# Minibinder variants against UreD

The target is urease accessory protein UreD from Corynebacterium.

Target sequence: MGELELGIALSGGKSIATTQYHARALKVIRPHYLDDSGQVYYTIVNPGGGYVGGDAYQMTISVADGASALITDQSAAKVYRTPDDYVVQNIEFNLGENAVLEYIPDQLILYRDADFRQRIITRMHPSASLFLSDIITPGWSPDGGKFLYEQAHLLNEVHMDGGPVLLDNLRINPLASDFRDGQGFFLDGRTHIATAICFDPGITPELIDALSALIDKHQAHDTSMIAAVTECDKPGFVLRALGNRTEELHALVLATANYVRSQLRGQGDIHLRKY

Starting binder sequence: GMQKVVLKKLIDMNSFLFKDGKVFHQPSIINDKGEIEFLTPTLIAEIDLNGYEFDYEEDTIFLKNSDGEVVLEIEYK

All structures and effects described here are computational predictions, and none has been confirmed by experiment.

## L10M, N14I and F38W

Together, these binder mutations leave predicted affinity about the same, so the starting design remains the current lead. W38 keeps the contacts of F38 and adds a hydrogen bond to the backbone of target A228. M10, however, loses the leucine's contacts with target N173, A176, F179 and F186. Gains and losses may cancel.

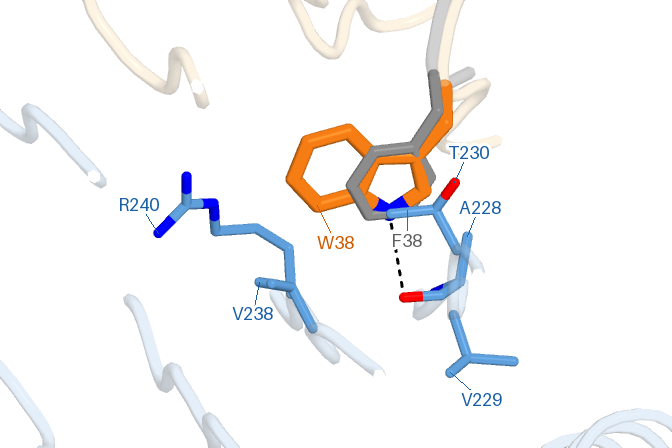
F38W beside target A228, T230, V238 and R240, with the old side chain gray, the new one orange and target residues blue. The close-ups each come from a single predicted structure, whose polar contacts are dashed; the text follows the consensus of the predictions, so the two can differ.

## F16L and I36L

This variant is predicted to bind better and becomes the current lead. L16 keeps its backbone hydrogen bond to target L167 but stops packing against it. L36 still lies against target I226, A227, A228 and R240, without reaching A241 or L242. Binder Q26 gains a hydrogen bond to target T230, but the contacts do not clearly explain the improvement, and neither mutation can be credited alone.

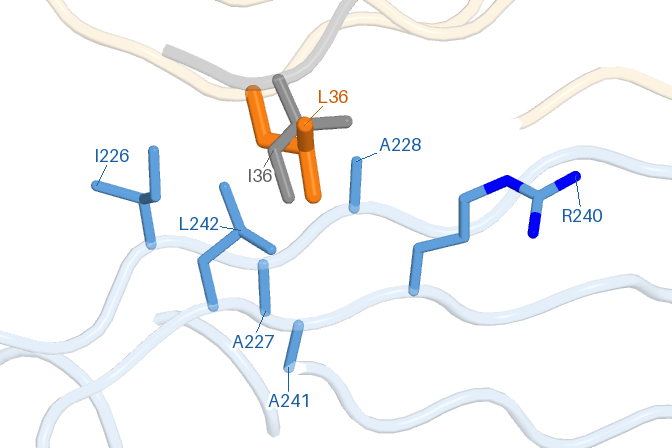
I36L with target I226 to A228 and R240 to L242.

## L17A

Predicted binding holds steady with L17A, which is not kept. The leucine only grazes target V165, L166 and C232, so shortening it probably removes little of value.

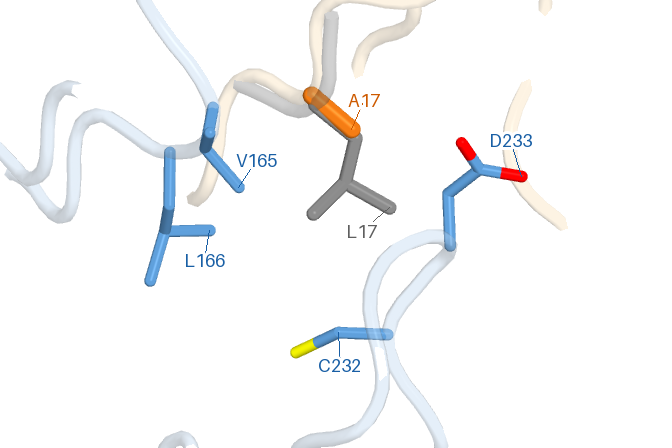
L17A near target V165, L166, C232 and D233.

## Y52I

Predicted affinity increases with Y52I, and it joins the current lead. The tyrosine in this binder loop hydrogen-bonds to target H159 and the backbone of G162 and G163, whereas isoleucine simply rests on target P164. Its neighbors gain, however: binder G51 forms a backbone hydrogen bond with target G162, and binder E53 a salt bridge with target R123. The smaller side chain may let the loop settle more favorably.

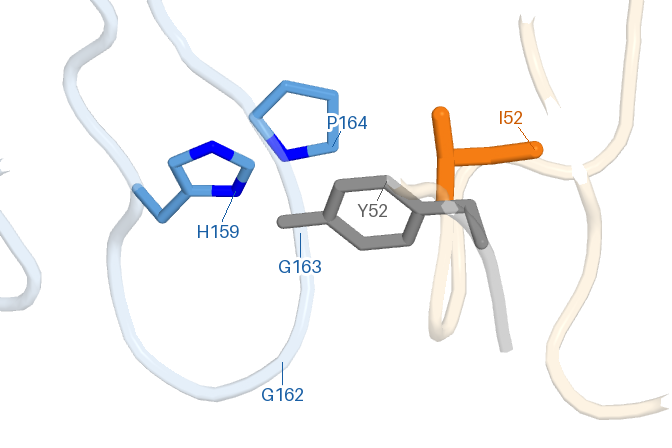
Y52I beside target H159, G162, G163 and P164.

## D12E, S15L and L17I

This combination matches the current lead in silico and is set aside. E12 retains the backbone hydrogen bond to target R171 and adds packing against R171 and F186. L15 trades the serine's hydrogen bond to target D168 for packing against L166, D168 and V238, possibly an even exchange. I17 stays at the fringe of the interface.

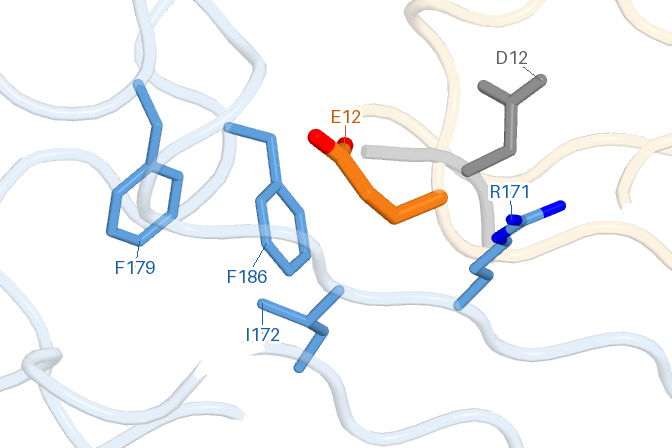
D12E with target R171, I172, F179 and F186.

## S15R and E53R

The two arginines are predicted to diminish binding and are dropped. R15 forms a salt bridge with target D168 but also sits near the positive charge of target R240. R53 loses the glutamate's salt bridge to target R123, and binder K19 and S28 lose polar bonds to target D233 and R240, respectively. A poorer charge match is a plausible cause, though each mutation's share is unknown.

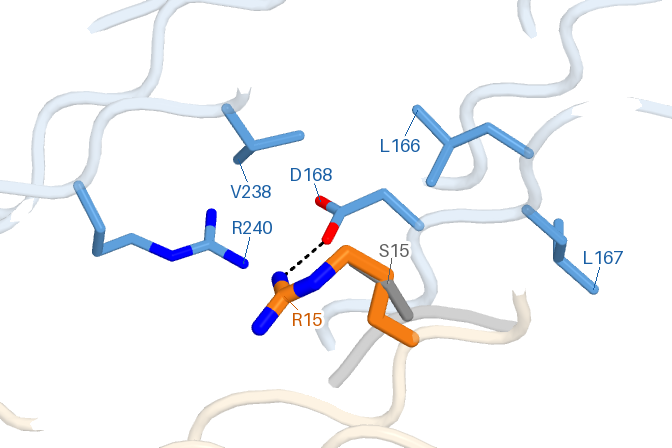
S15R among target L166, D168, V238 and R240.

## N14Q, I52W and F54Y

Predicted affinity decreases sharply, and the current lead stands. W52 takes over the patch of target E157, H159, P164 and L167 that binder F54 otherwise covers, while Y54 moves to target H153 and L155. The bonds from binder G51 and E53 to target G162 and R123 disappear, although Q14 keeps its backbone pairing. The added bulk may push the segment around binder positions 52 to 54 out of register.

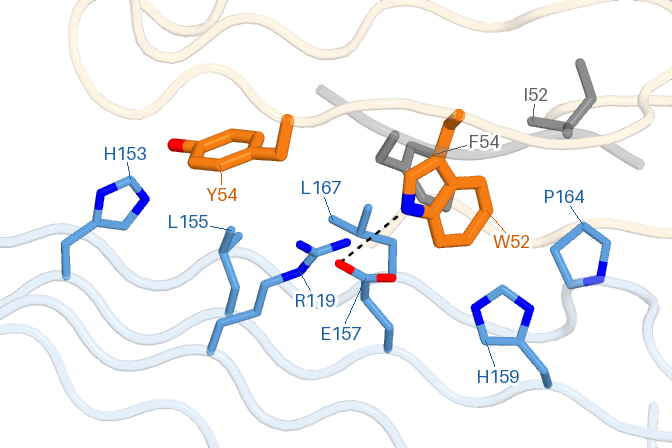
F54Y and I52W, with the old binder overlaid on the new pose, near target H153, L155, E157, H159, P164 and L167.

## N14Y and Y76S

This pair makes no appreciable difference to predicted binding and is not carried forward. Y14 preserves the backbone hydrogen bond to target N169, as isoleucine and glutamine do, which fits a bond that needs no particular side chain. Binder Y76 only brushes N169 in the current lead, so serine has little contact to lose.

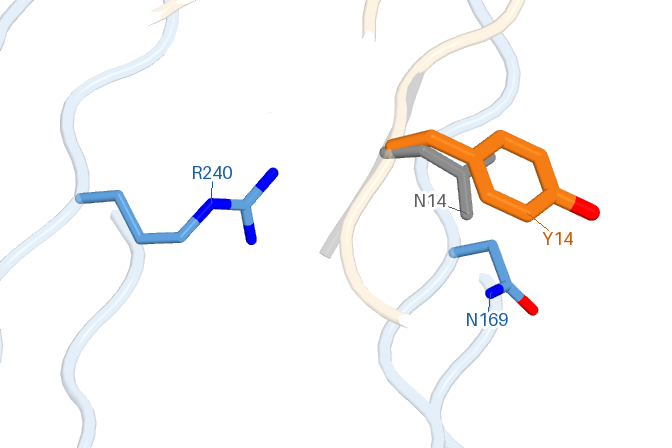
N14Y beside target N169 and R240.

## I11Y, K19S and Y56H

The variant is predicted to bind about as well as the current lead, which stays in place. Y11 loses the isoleucine's packing against target F179 and F186, and S19 touches target D233 without the lysine's salt bridge, suggesting that neither interaction is essential. H56 reproduces the tyrosine's packing against target R119, L155 and L167 and its hydrogen bond to E157.

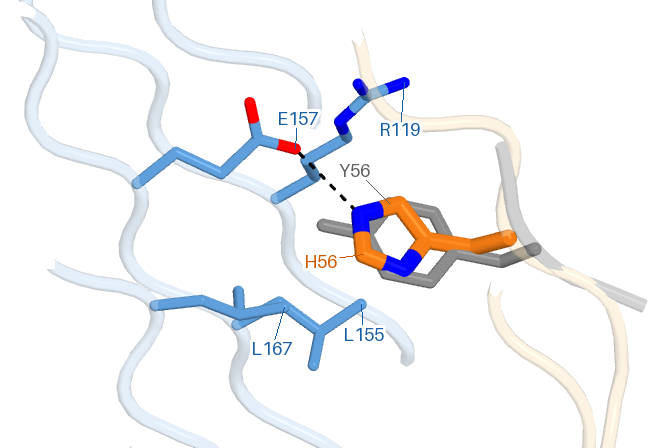
Y56H with target R119, L155, E157 and L167.

## I11S, L16F and K19F

This variant outperforms the current lead in silico and replaces it. S11 has no lasting target contact, the restored F16 meets target L167 much as leucine does, and F19 lies against target D233 with no salt bridge. New packing appears elsewhere, with binder D12, L17 and L36 reaching target R171, C232 and L242, respectively. A closer overall fit may account for the gain, which cannot be assigned to any one mutation.

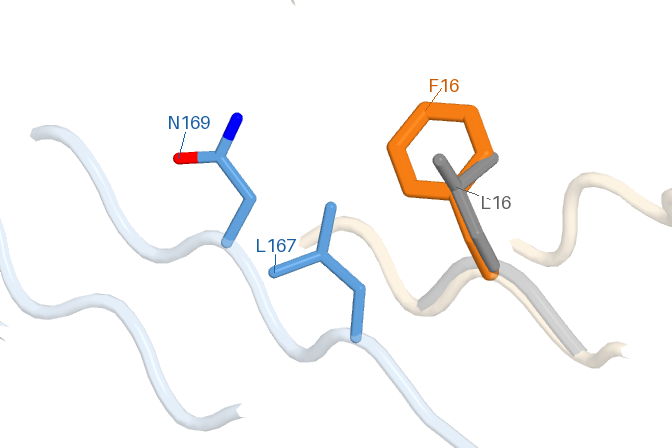
L16F beside target L167 and N169.

## F38I

Predicted affinity is essentially unchanged by F38I, so phenylalanine stays. Isoleucine keeps contact with target A228, V229 and T230 but falls short of V238 and R240, and binder Q26 loses its hydrogen bond to T230. Hydrophobic cover of the shared patch may matter more than an aromatic ring.

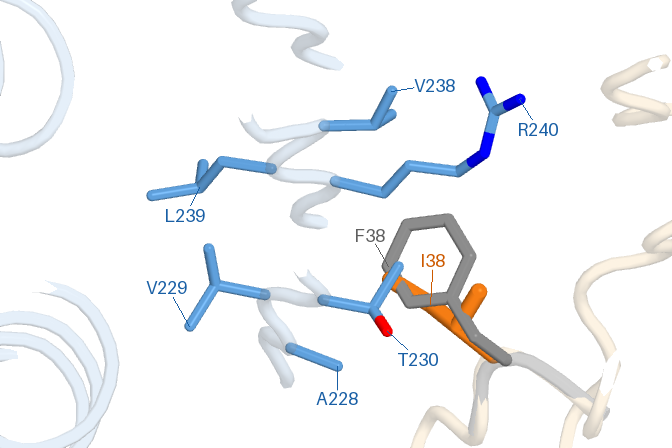
F38I with target A228 to T230 and V238 to R240.

## E35I and F54L

These mutations are neutral in silico and are not retained. Binder position 35 goes from skimming target I226 to having no stable contact. L54 gives up target H159 and P164 but keeps its packing against E157 and L167 and its backbone hydrogen bond to R119, which may be sufficient.

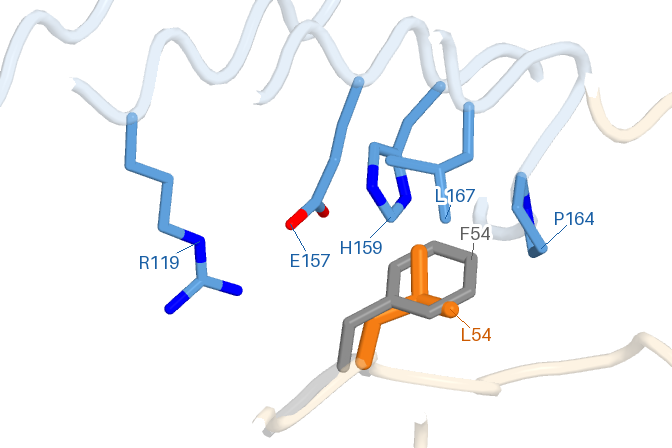
F54L among target R119, E157, H159, P164 and L167.

## N50S

N50S has little effect on predicted binding, leaving the current lead as it is. Both asparagine and serine make only glancing contact with target G162, so this loop side chain probably contributes little.

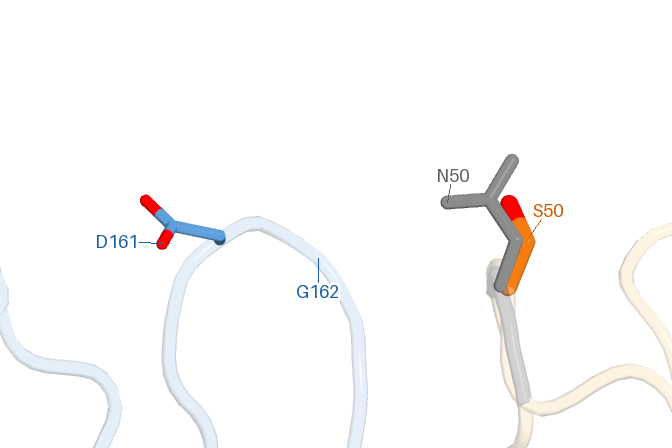
N50S near target D161 and G162.

## F18K, Q26T and I52F

This variant is predicted to bind worse and is discarded. Binder F18 lies along target P164 to L167 and pairs with the backbone of V165, whereas K18 loses all of this and touches target D233 instead. T26 loses the hydrogen bond to target T230, F52 leaves target P164, and binder G51 no longer pairs with target G162. Lysine seems ill suited to that hydrophobic stretch, but any of these losses could contribute.

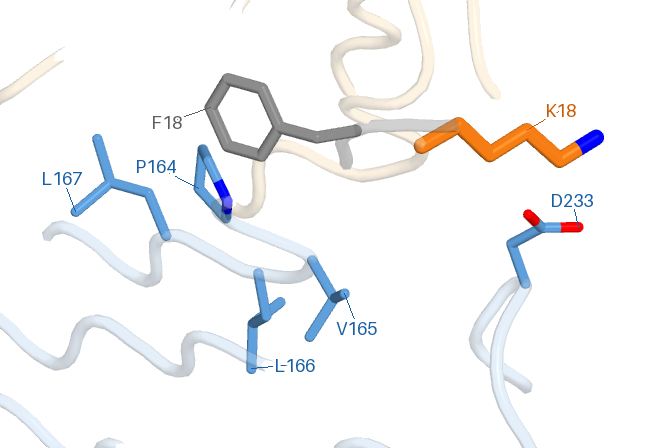
F18K with target P164 to L167 and D233.

## L17H

With L17H, predicted affinity stays level, and leucine is retained. Histidine rests against target L166 in place of C232. Together with the alanine and isoleucine variants, this suggests a permissive position.

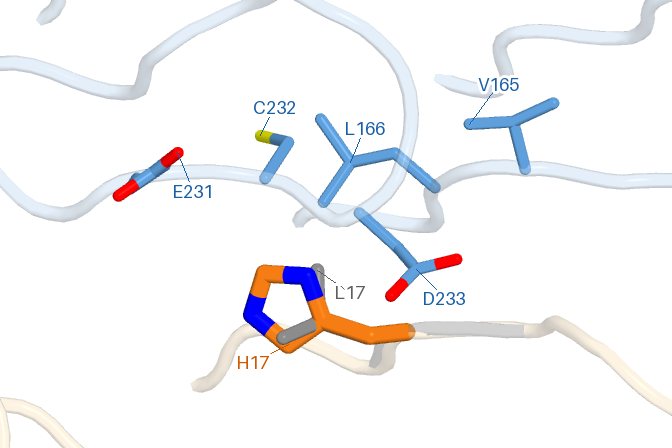
L17H near target V165, L166, C232 and D233.

## K8P, S28A and N50K

This set performs on a par with the current lead in silico and is not adopted. Binder position 8 stays off the interface, and position 50 remains marginal. A28 loses the serine's hydrogen bond to target R240. New contacts may compensate, as binder S11 and D12 reach target F179 and D12 hydrogen-bonds to target S177.

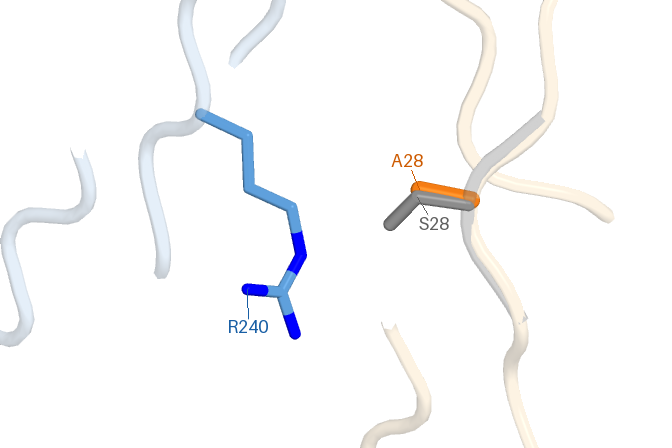
S28A beside target R240.

## The design with I11S, K19F, I36L and Y52I

The best design overall carries these four mutations, with position 16 back at its original phenylalanine. It is predicted to bind far better than the starting design, and its interface is modeled with confidence.

Final binder sequence: GMQKVVLKKLSDMNSFLFFDGKVFHQPSIINDKGELEFLTPTLIAEIDLNGIEFDYEEDTIFLKNSDGEVVLEIEYK

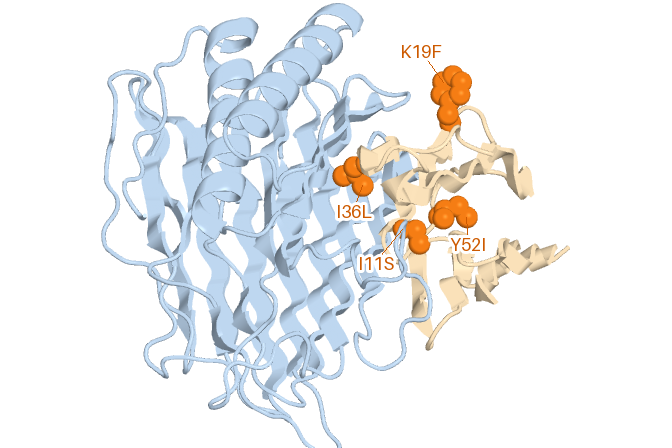
The final complex, with the target pale blue, the binder pale orange and side chains that differ from the start as orange spheres.

## What the predictions favor against UreD

The predictions favor a binder strand whose positions 12, 14, 16 and 18 pair with the backbone of target R171, N169, L167 and V165. Side chains can vary at binder positions 12, 14 and 17, while the favored designs have leucine or phenylalanine at 16 and phenylalanine at 18.

Hydrophobic packing flanks this strand. On one side, binder I30, L36 and F38 cover the target surface around I226 to T230 and V238 to L242, with isoleucine also tolerated at 38. On the other, the models prefer a compact isoleucine at binder 52 against target P164 and accept phenylalanine or leucine at 54 against target L167. Binder E53 supplies a negative charge for target R123, and tyrosine or histidine at binder 56 offers a hydrogen bond to target E157.

The predictions argue against aromatic bulk at binder position 52. They also suggest avoiding positive charges at 15, 18 and 53 and tyrosine at 54, although that evidence comes only from combined mutations.